# Fitting a nanobody to a Weissella nucleoid-associated protein

An acidic protein surface poses a chemical problem: its carboxylates are well hydrated, and a binder that covers them must replace the water it displaces. The site studied here, on the nucleoid-associated protein ab3b_00505 from Weissella, mixed such groups with nonpolar side chains. All structures and binding outcomes described below were computed rather than measured.

Target sequence: MFGGQNMQSMMKQVKKMQEQMQNEQEAIAATDYTGHAPSDVVLATFNGNRELKDLQINPEIVDADDVDGMSDMILVAVNDALQQIEADQQKRLGQYAPKGMF

Starting nanobody: QVQLQESGGGLVQPGGSLRLSCAASGFPIEFFSMSWVRQAPGKGLEVVSDIDKLGGKIYYADSVRGRFTISRDNAKNTLYLQMNSLKPEDTAVYYCAKIGRRGGVSRIAYRGPGTQVTVSS

In silico complex, binder last:
């Protein structure tokens, strides 16, 4: 054991890192992420907790004869937003833990 | 109101060229799959070429590959078919079609009245 001051200093650093990670997690949860379909025909907005907050659909793609086409564009926008969240989590939290621990 | 209007057909000699146009109104062609289909005398419909929505994949029937080119102008809301090296077997009524997919099945949702293409000596 190094000395009492070295142990206290190390524990302060660990505690500070835990607080920094929690602050980043809270910041991510408060961030909005908007996913895009091509030509912005669908916009899907999530927060960092992966809650869908808004879904905007261009009325010009709404067509009873092409329901699958509309569904495909929604999937593109949703998955684009989810990919943005994953990338931001890795960027902001990657220094604290390996991917997949959050 | 959805409307499709083909033009540019006519009589042409074998080896000649034609450019078909399809003016669309009531919907933006960019957002939907569009096709050229043809019907030769006494035959059923054949899909000649298809262009998927939003800059997607292009398809050509084997009988026209390398000779025909599908394209669209989103600003003019117009679909095109450039037909080169025409053969008598290309004689048909050519239709512009709006394609819809529903329940996993692709169908012609709308088509125009067609334009006649005749390839003859």
């Amino acid at each position: 054991m190094f000395g009492g001051q070295n142990m206290q200093s190390m524990m302060k650093q660990v505690k500070k890192m835990q607080e920094q990670m929690q602050n980043e997690q809270e910041a991510i949860a408060a961030t909005d992420y908007t996913g895009h379909a091509p030509s912005d025909v669908v916009l899907a907005t999530f927060n960092g907790n992966r809650e869908l907050k808004d879904l905007q659909i261009n009325p010009e793609i709404v067509d009873a004869d092409d329901v699958d086409g509309m569904s495909d564009m929604i999937l593109v926008a949703v998955n684009d937003a989810l990919q943005q969240i994953e990338a931001d989590q890795q960027k902001r939290l990657g220094q604290y833990a390996p991917k997949g621990m959050f | 109101q959805v409307q499709l209007q083909e033009s540019g057909g006519g009589l042409v000699q074998p080896g000649g060229s034609l450019r078909l146009s399809c003016a669309a109104s009531g919907f933006p062609i960019e957002f939907f799959s569009m096709s050229w289909v043809r019907q030769a005398p006494g035959k059923g419909l054949e899909v000649v070429s298809d262009i998927d929505k939003l800059g997607g994949k292009i398809y050509y029937a084997d009988s026209v590959r390398g000779r025909f080119t599908i394209s669209r102008d989103n600003a003019k809301n117009t679909l095109y078919l450039q037909m080169n090296s025409l053969k008598p077997e290309d004689t048909a009524v050519y239709y512009c079609a709006k394609i819809g997919r529903r329940g996993g099945v692709s169908r012609i949702a709308y088509r125009g009245p067609g334009t006649q293409v005749t390839v003859s000596s």

Numbering runs sequentially along each chain, without an antibody scheme. In the starting model, the binder's CDR1 loop lay against target Ser39, Val41, Glu60, Ile61, Asp63 and Asp66. CDR2 met target Pro38 and Met73, and CDR3 followed the target's acidic stretch from Asp63 to Asp72. Each mutant was compared with the parent sequence, meaning the best design at that point.

Mutant 1. The sequence containing G55L was predicted to bind the target more tightly. Binder Gly55, in CDR2, had made no lasting contact, whereas leucine rested against target Pro38. A proline ring offers a small hydrocarbon surface, and covering it probably accounted for the gain. This mutant became the parent sequence.

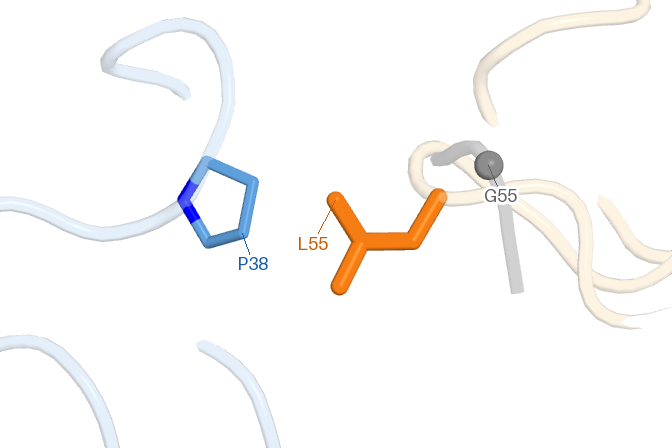
G55L beside target Pro38, with the old residue in gray, the new in orange and the target in blue. Throughout, dashed lines are the polar contacts of just the one model drawn; the text goes by what most predictions agree on, which may be fewer bonds.

Mutant 2. With R102E in place, predicted binding was weaker than for the parent sequence. Arg102, in the binder's CDR3, had only grazed target Ala64, Asp65 and Asp68, while glutamate settled against target Val67. The new contact was probably outweighed by exchanging a positive charge for a negative one near several aspartates. Arg102 was retained.

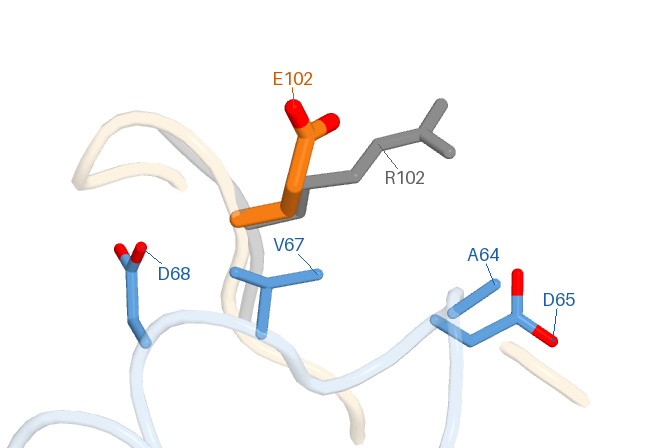
R102E with target Ala64, Asp65, Val67 and Asp68.

Mutant 3. Binding after L54V was reduced, according to the prediction. Leu54, in the binder's CDR2, had touched target Pro38, Val41 and Met73, but valine reached only Pro38. One carbon shorter, it apparently left much of this nonpolar patch uncovered. The parent sequence stayed as it was.

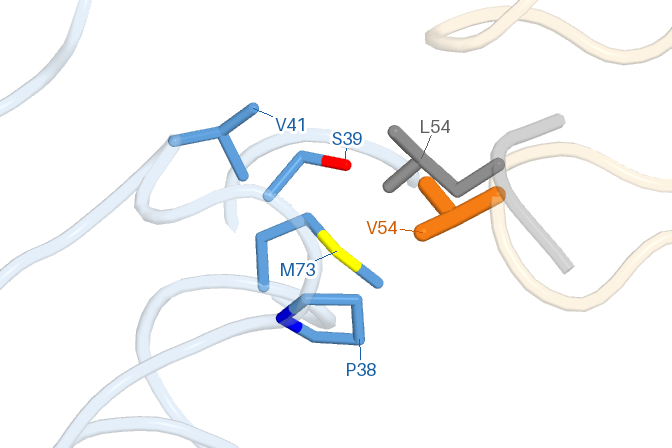
L54V with target Pro38, Ser39, Val41 and Met73.

Mutant 4. What was modeled here was L54W with R101K, and the pair appeared to impair binding. Tryptophan kept leucine's three target partners. In the binder's CDR3, lysine preserved Arg101's backbone hydrogen bonds to target Asp65 through Asp68 but lost its salt bridges to Asp68 and Asp72. Arginine's broad guanidinium group can span carboxylates more readily than lysine's amine, which offered a likely explanation, although tryptophan's bulk could also have mattered. Neither substitution was kept.

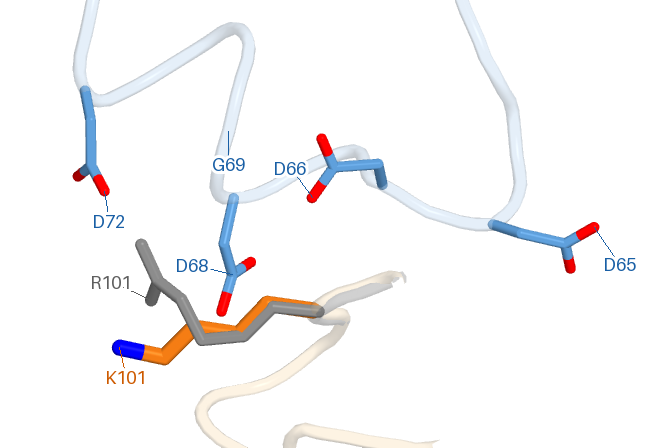
R101K with target Asp65, Asp66, Asp68, Gly69 and Asp72.

Mutant 5. Where L55G and I99L were made, predicted affinity fell sharply. Binder Leu55 had covered target Pro38, while Ile99, in CDR3, had no consistent target partner. The mutant could not be placed reliably on the target. Since the starting design had formed an interface with Gly55, the change at position 99 may have added harm of its own, perhaps by altering the shape of CDR3. Both substitutions were discarded.

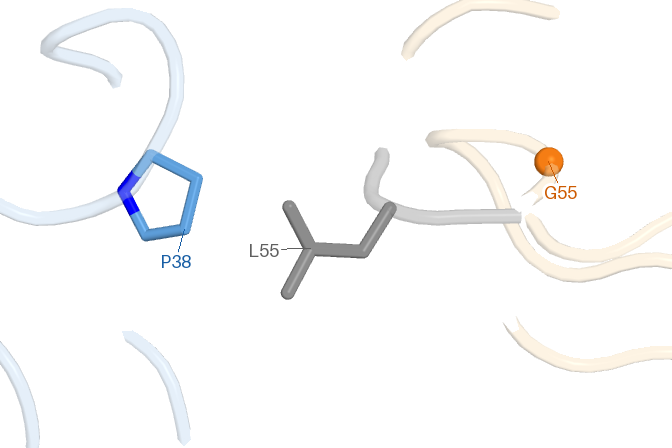
L55G near target Pro38, with the mutant laid onto the parent's pose.

Mutant 6. The sequence containing F31Q was predicted to bind far more loosely. Phe31, in the binder's CDR1, had nestled against target Val41, Glu60 and Ile61, and with glutamine no dependable binding arrangement emerged. A polar amide was presumably a poor replacement for an aromatic ring against valine and isoleucine. Phe31 stayed.

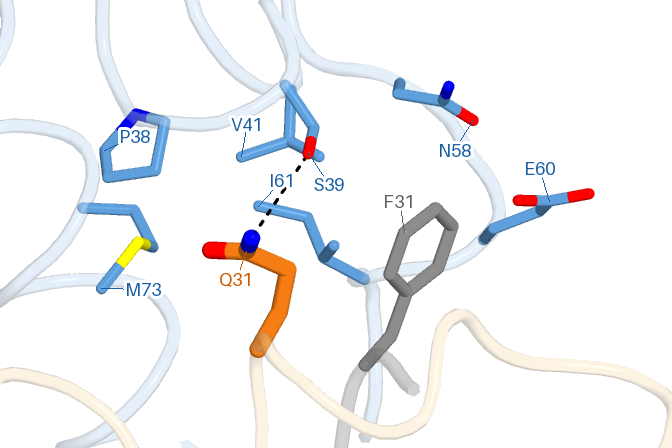
F31Q amid target residues including Val41, Glu60 and Ile61.

Mutant 7. With P28T and K53A in place, computed binding was stronger than for the parent sequence. Pro28, in the binder's CDR1, had simply leaned on target Glu60, whereas threonine, which carries a hydroxyl, formed a hydrogen bond to it. In CDR2, alanine gave up Lys53's salt bridge to target Asp66 and gained no regular contact. The hydrogen bond may have outweighed that loss, or the bridge may have been worth little, as is common for exposed ion pairs. The effects were not separated, and both substitutions entered the parent sequence.

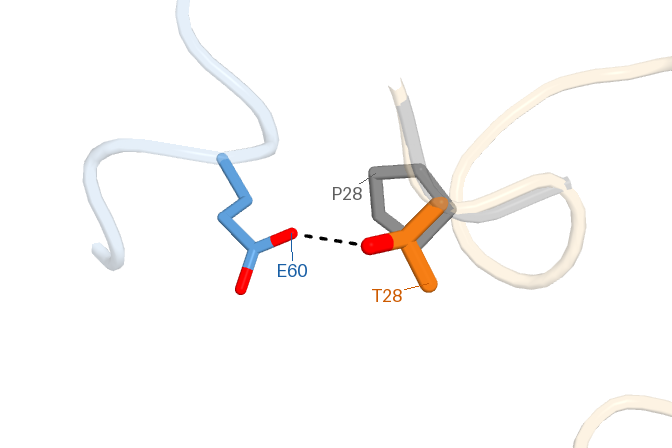
P28T beside target Glu60.

Mutant 8. Predicted binding after I29V was essentially unchanged. Neither isoleucine nor valine at this binder CDR1 position held a contact with the target, so trimming one carbon seemed to matter little. The parent sequence kept Ile29.

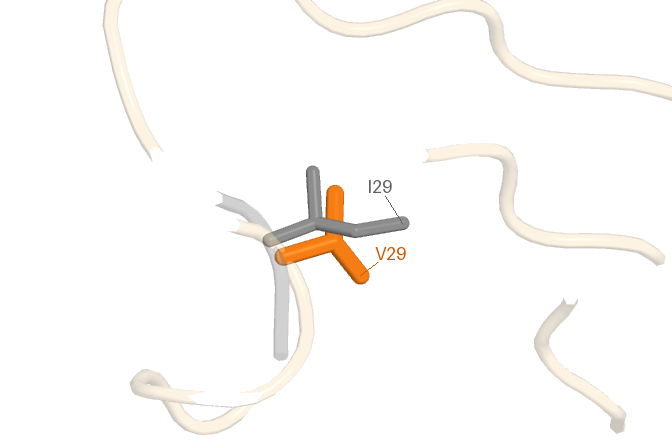
I29V, with no target residue close enough to be drawn.

Mutant 9. The modeled substitutions were T28P and F32S, and together they appeared to impair binding severely. Proline lost the hydrogen bond to target Glu60 and barely brushed it. Serine, also in CDR1, lost Phe32's packing against target Asp63 and Asp66. Elsewhere, binder Tyr110 gained a hydrogen bond to target Asp65, but binder Glu30 lost its bond to target Ser39, and binder Arg101 its salt bridge to target Asp68. Earlier parents had tolerated Pro28, so suspicion fell mainly on the missing ring, though F32S was never tested alone. The pair was dropped.

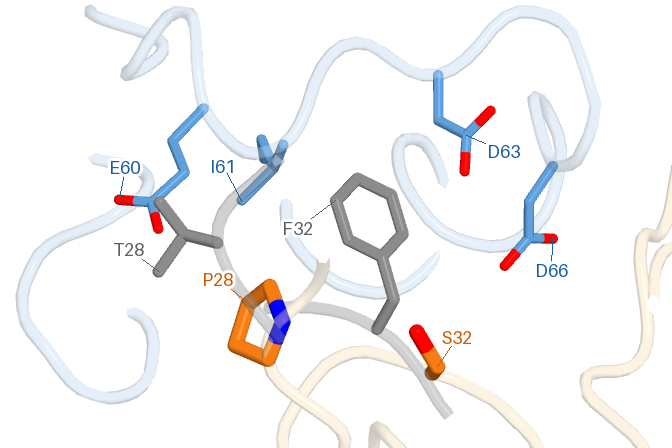
F32S and T28P with target Glu60, Ile61, Asp63 and Asp66.

Mutant 10. Where F31R and R102K were made, the binder's expected affinity dropped steeply. No trustworthy complex emerged to compare with binder Phe31's packing or Arg102's glancing contacts. Lysine conserved the charge at position 102, while arginine at 31 put a charge where a ring had met target Val41 and Ile61. Given the earlier result with glutamine, F31R seemed the likelier cause. Neither was carried forward.

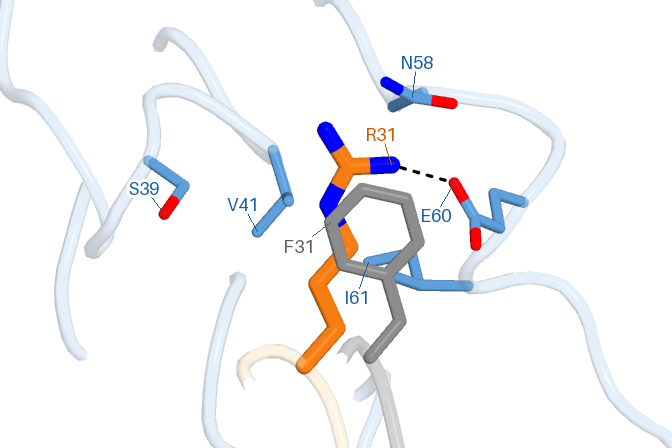
F31R with target Ser39, Val41, Asn58, Glu60 and Ile61.

Mutant 11. The sequence containing F31R and G103D was computed to bind much more loosely. Its position on the target was also uncertain. Besides removing the Phe31 ring, it replaced Gly103 in the binder's CDR3, whose backbone had hydrogen-bonded to target Asp68. An aspartate there could repel that carboxylate, so either substitution might have done the damage. The parent sequence stood.

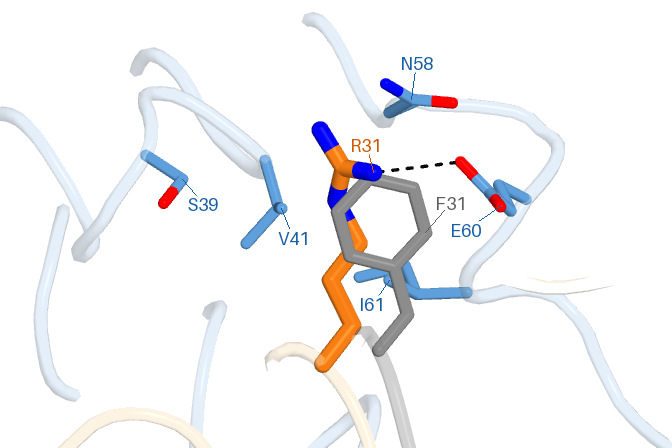
F31R near target Ser39, Val41, Asn58, Glu60 and Ile61.

Mutant 12. With S33D and L54Y in place, modeled binding was stronger than for the parent sequence. Binder position 33, in CDR1, made no persistent contact before or after, and Tyr54 met target Pro38, Val41 and Met73 as leucine had. Binder Leu55 lost its contact with target Pro38, and binder Arg101 its salt bridge to target Asp68. The contacts therefore did not explain the gain. Tyrosine's flat ring may have covered the patch better, but an indirect effect of Asp33 remained possible. Both substitutions joined the parent sequence.

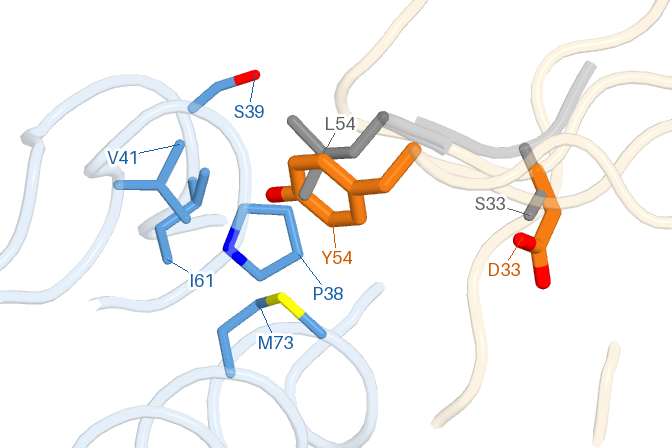
L54Y and S33D with target Pro38, Ser39, Val41, Ile61 and Met73.

Mutant 13. Binding after G103T was predicted to be greatly reduced. Binder Gly103 had bonded to target Asp68 through its backbone, and the threonine mutant found no convincing placement. Glycine can adopt backbone angles that a beta-branched residue resists, so threonine may have distorted the loop or crowded the target. Gly103 was retained.

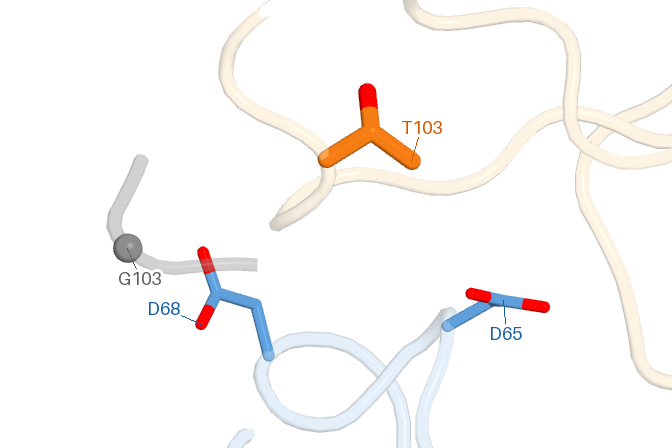
G103T near target Asp65 and Asp68, with the mutant laid onto the parent's pose.

Mutant 14. What was modeled in this case was R101Y with A109H, both in CDR3, and binding appeared to suffer badly. Tyrosine kept the backbone hydrogen bonds and the packing against target Asp68 but lost the salt bridge to target Asp72. Histidine kept alanine's contact with target Asp65 and added a hydrogen bond. As with lysine at 101, a lost salt bridge accompanied the decline and may have caused it, although the larger residue at 109 could have contributed. Neither substitution was adopted.

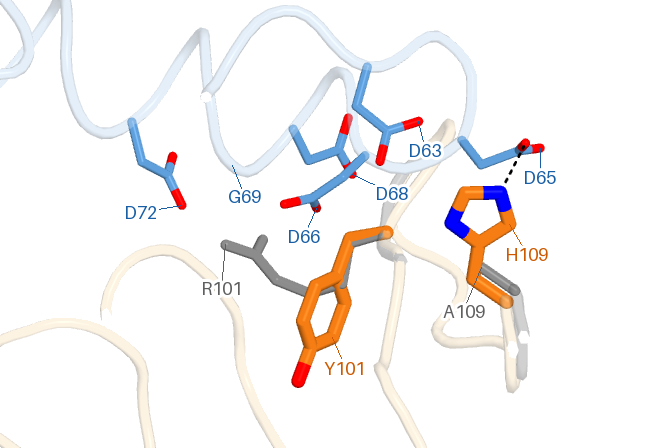
R101Y and A109H with target residues including Asp65, Asp68 and Asp72.

Mutant 15. Where T28G and F32E were made, computed affinity fell a long way. The complex was too uncertain for new contacts to be read. Glycine removed the side chain of binder Thr28, the partner of target Glu60, and glutamate put a negative charge where binder Phe32 had lain against target Asp63 and Asp66. Repulsion and lost contacts were both plausible causes, and the pair was set aside.

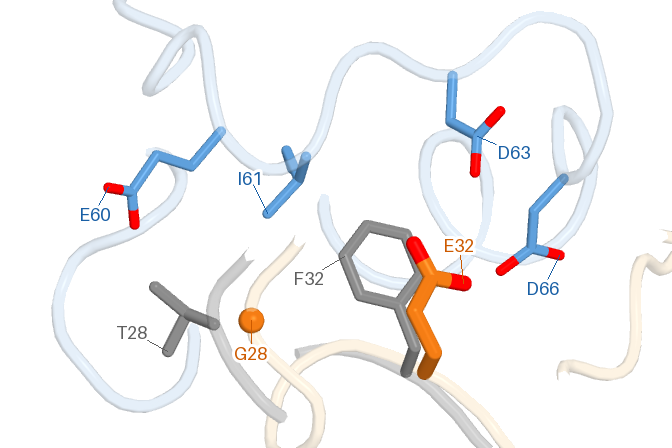
F32E and T28G with target Glu60, Ile61, Asp63 and Asp66.

Mutant 16. The sequence containing K98T and R107K was predicted to bind far more loosely. In the binder's CDR3, Lys98 had formed a salt bridge with target Asp63, while Arg107 had no stable target contact. The mutant gave no well-defined complex. Losing the bridge seemed a better explanation than the conservative exchange at 107, but the two were not tested apart. Neither was kept.

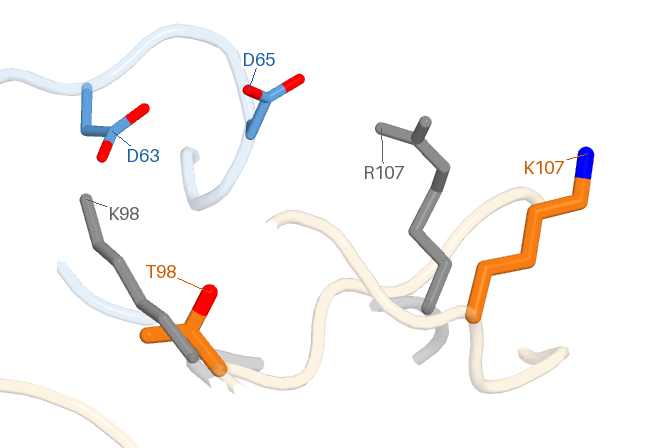
K98T and R107K with target Asp63 and Asp65, the mutant laid onto the parent's pose.

The best design overall was mutant 12, which carried P28T, S33D, K53A, L54Y and G55L. It was predicted to bind far better than the starting nanobody, and its interface was modeled with confidence.

Final sequence: QVQLQESGGGLVQPGGSLRLSCAASGFTIEFFDMSWVRQAPGKGLEVVSDIDAYLGKIYYADSVRGRFTISRDNAKNTLYLQMNSLKPEDTAVYYCAKIGRRGGVSRIAYRGPGTQVTVSS

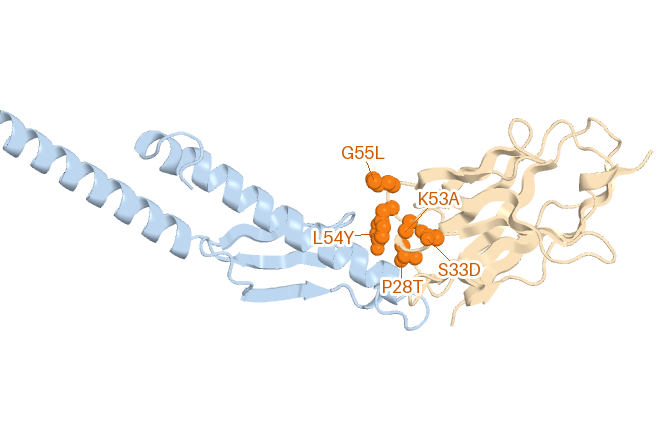
The final complex, with the target pale blue, the binder pale orange and side chains that differ from the start as orange spheres.

Against the target's nonpolar patch of Pro38, Val41, Ile61 and Met73, the predictions favored large, mostly nonpolar binder side chains: phenylalanine at 31, and leucine or tyrosine at 54, with tyrosine doing best in the company of Asp33. Leu55 helped when introduced, although its contact did not persist. Nearby, they favored the binder's Phe32 ring against target Asp63 and Asp66, and a hydrogen-bonding Thr28, introduced with Ala53, facing target Glu60.

Along the acidic stretch, the favored binder offered Lys98 to target Asp63, Arg101 to target Asp72, and backbone hydrogen bonds from Arg101, Gly103 and Gly104. The predictions argued against shortening binder residue 54, putting a polar residue at 31, enlarging Gly103 or placing an acid at 102. Less directly, paired substitutions cautioned against replacing Phe32, Lys98, Ile99 or Arg101. Positive charge seemed most useful close to particular carboxylates, and it did not appear to substitute for nonpolar packing.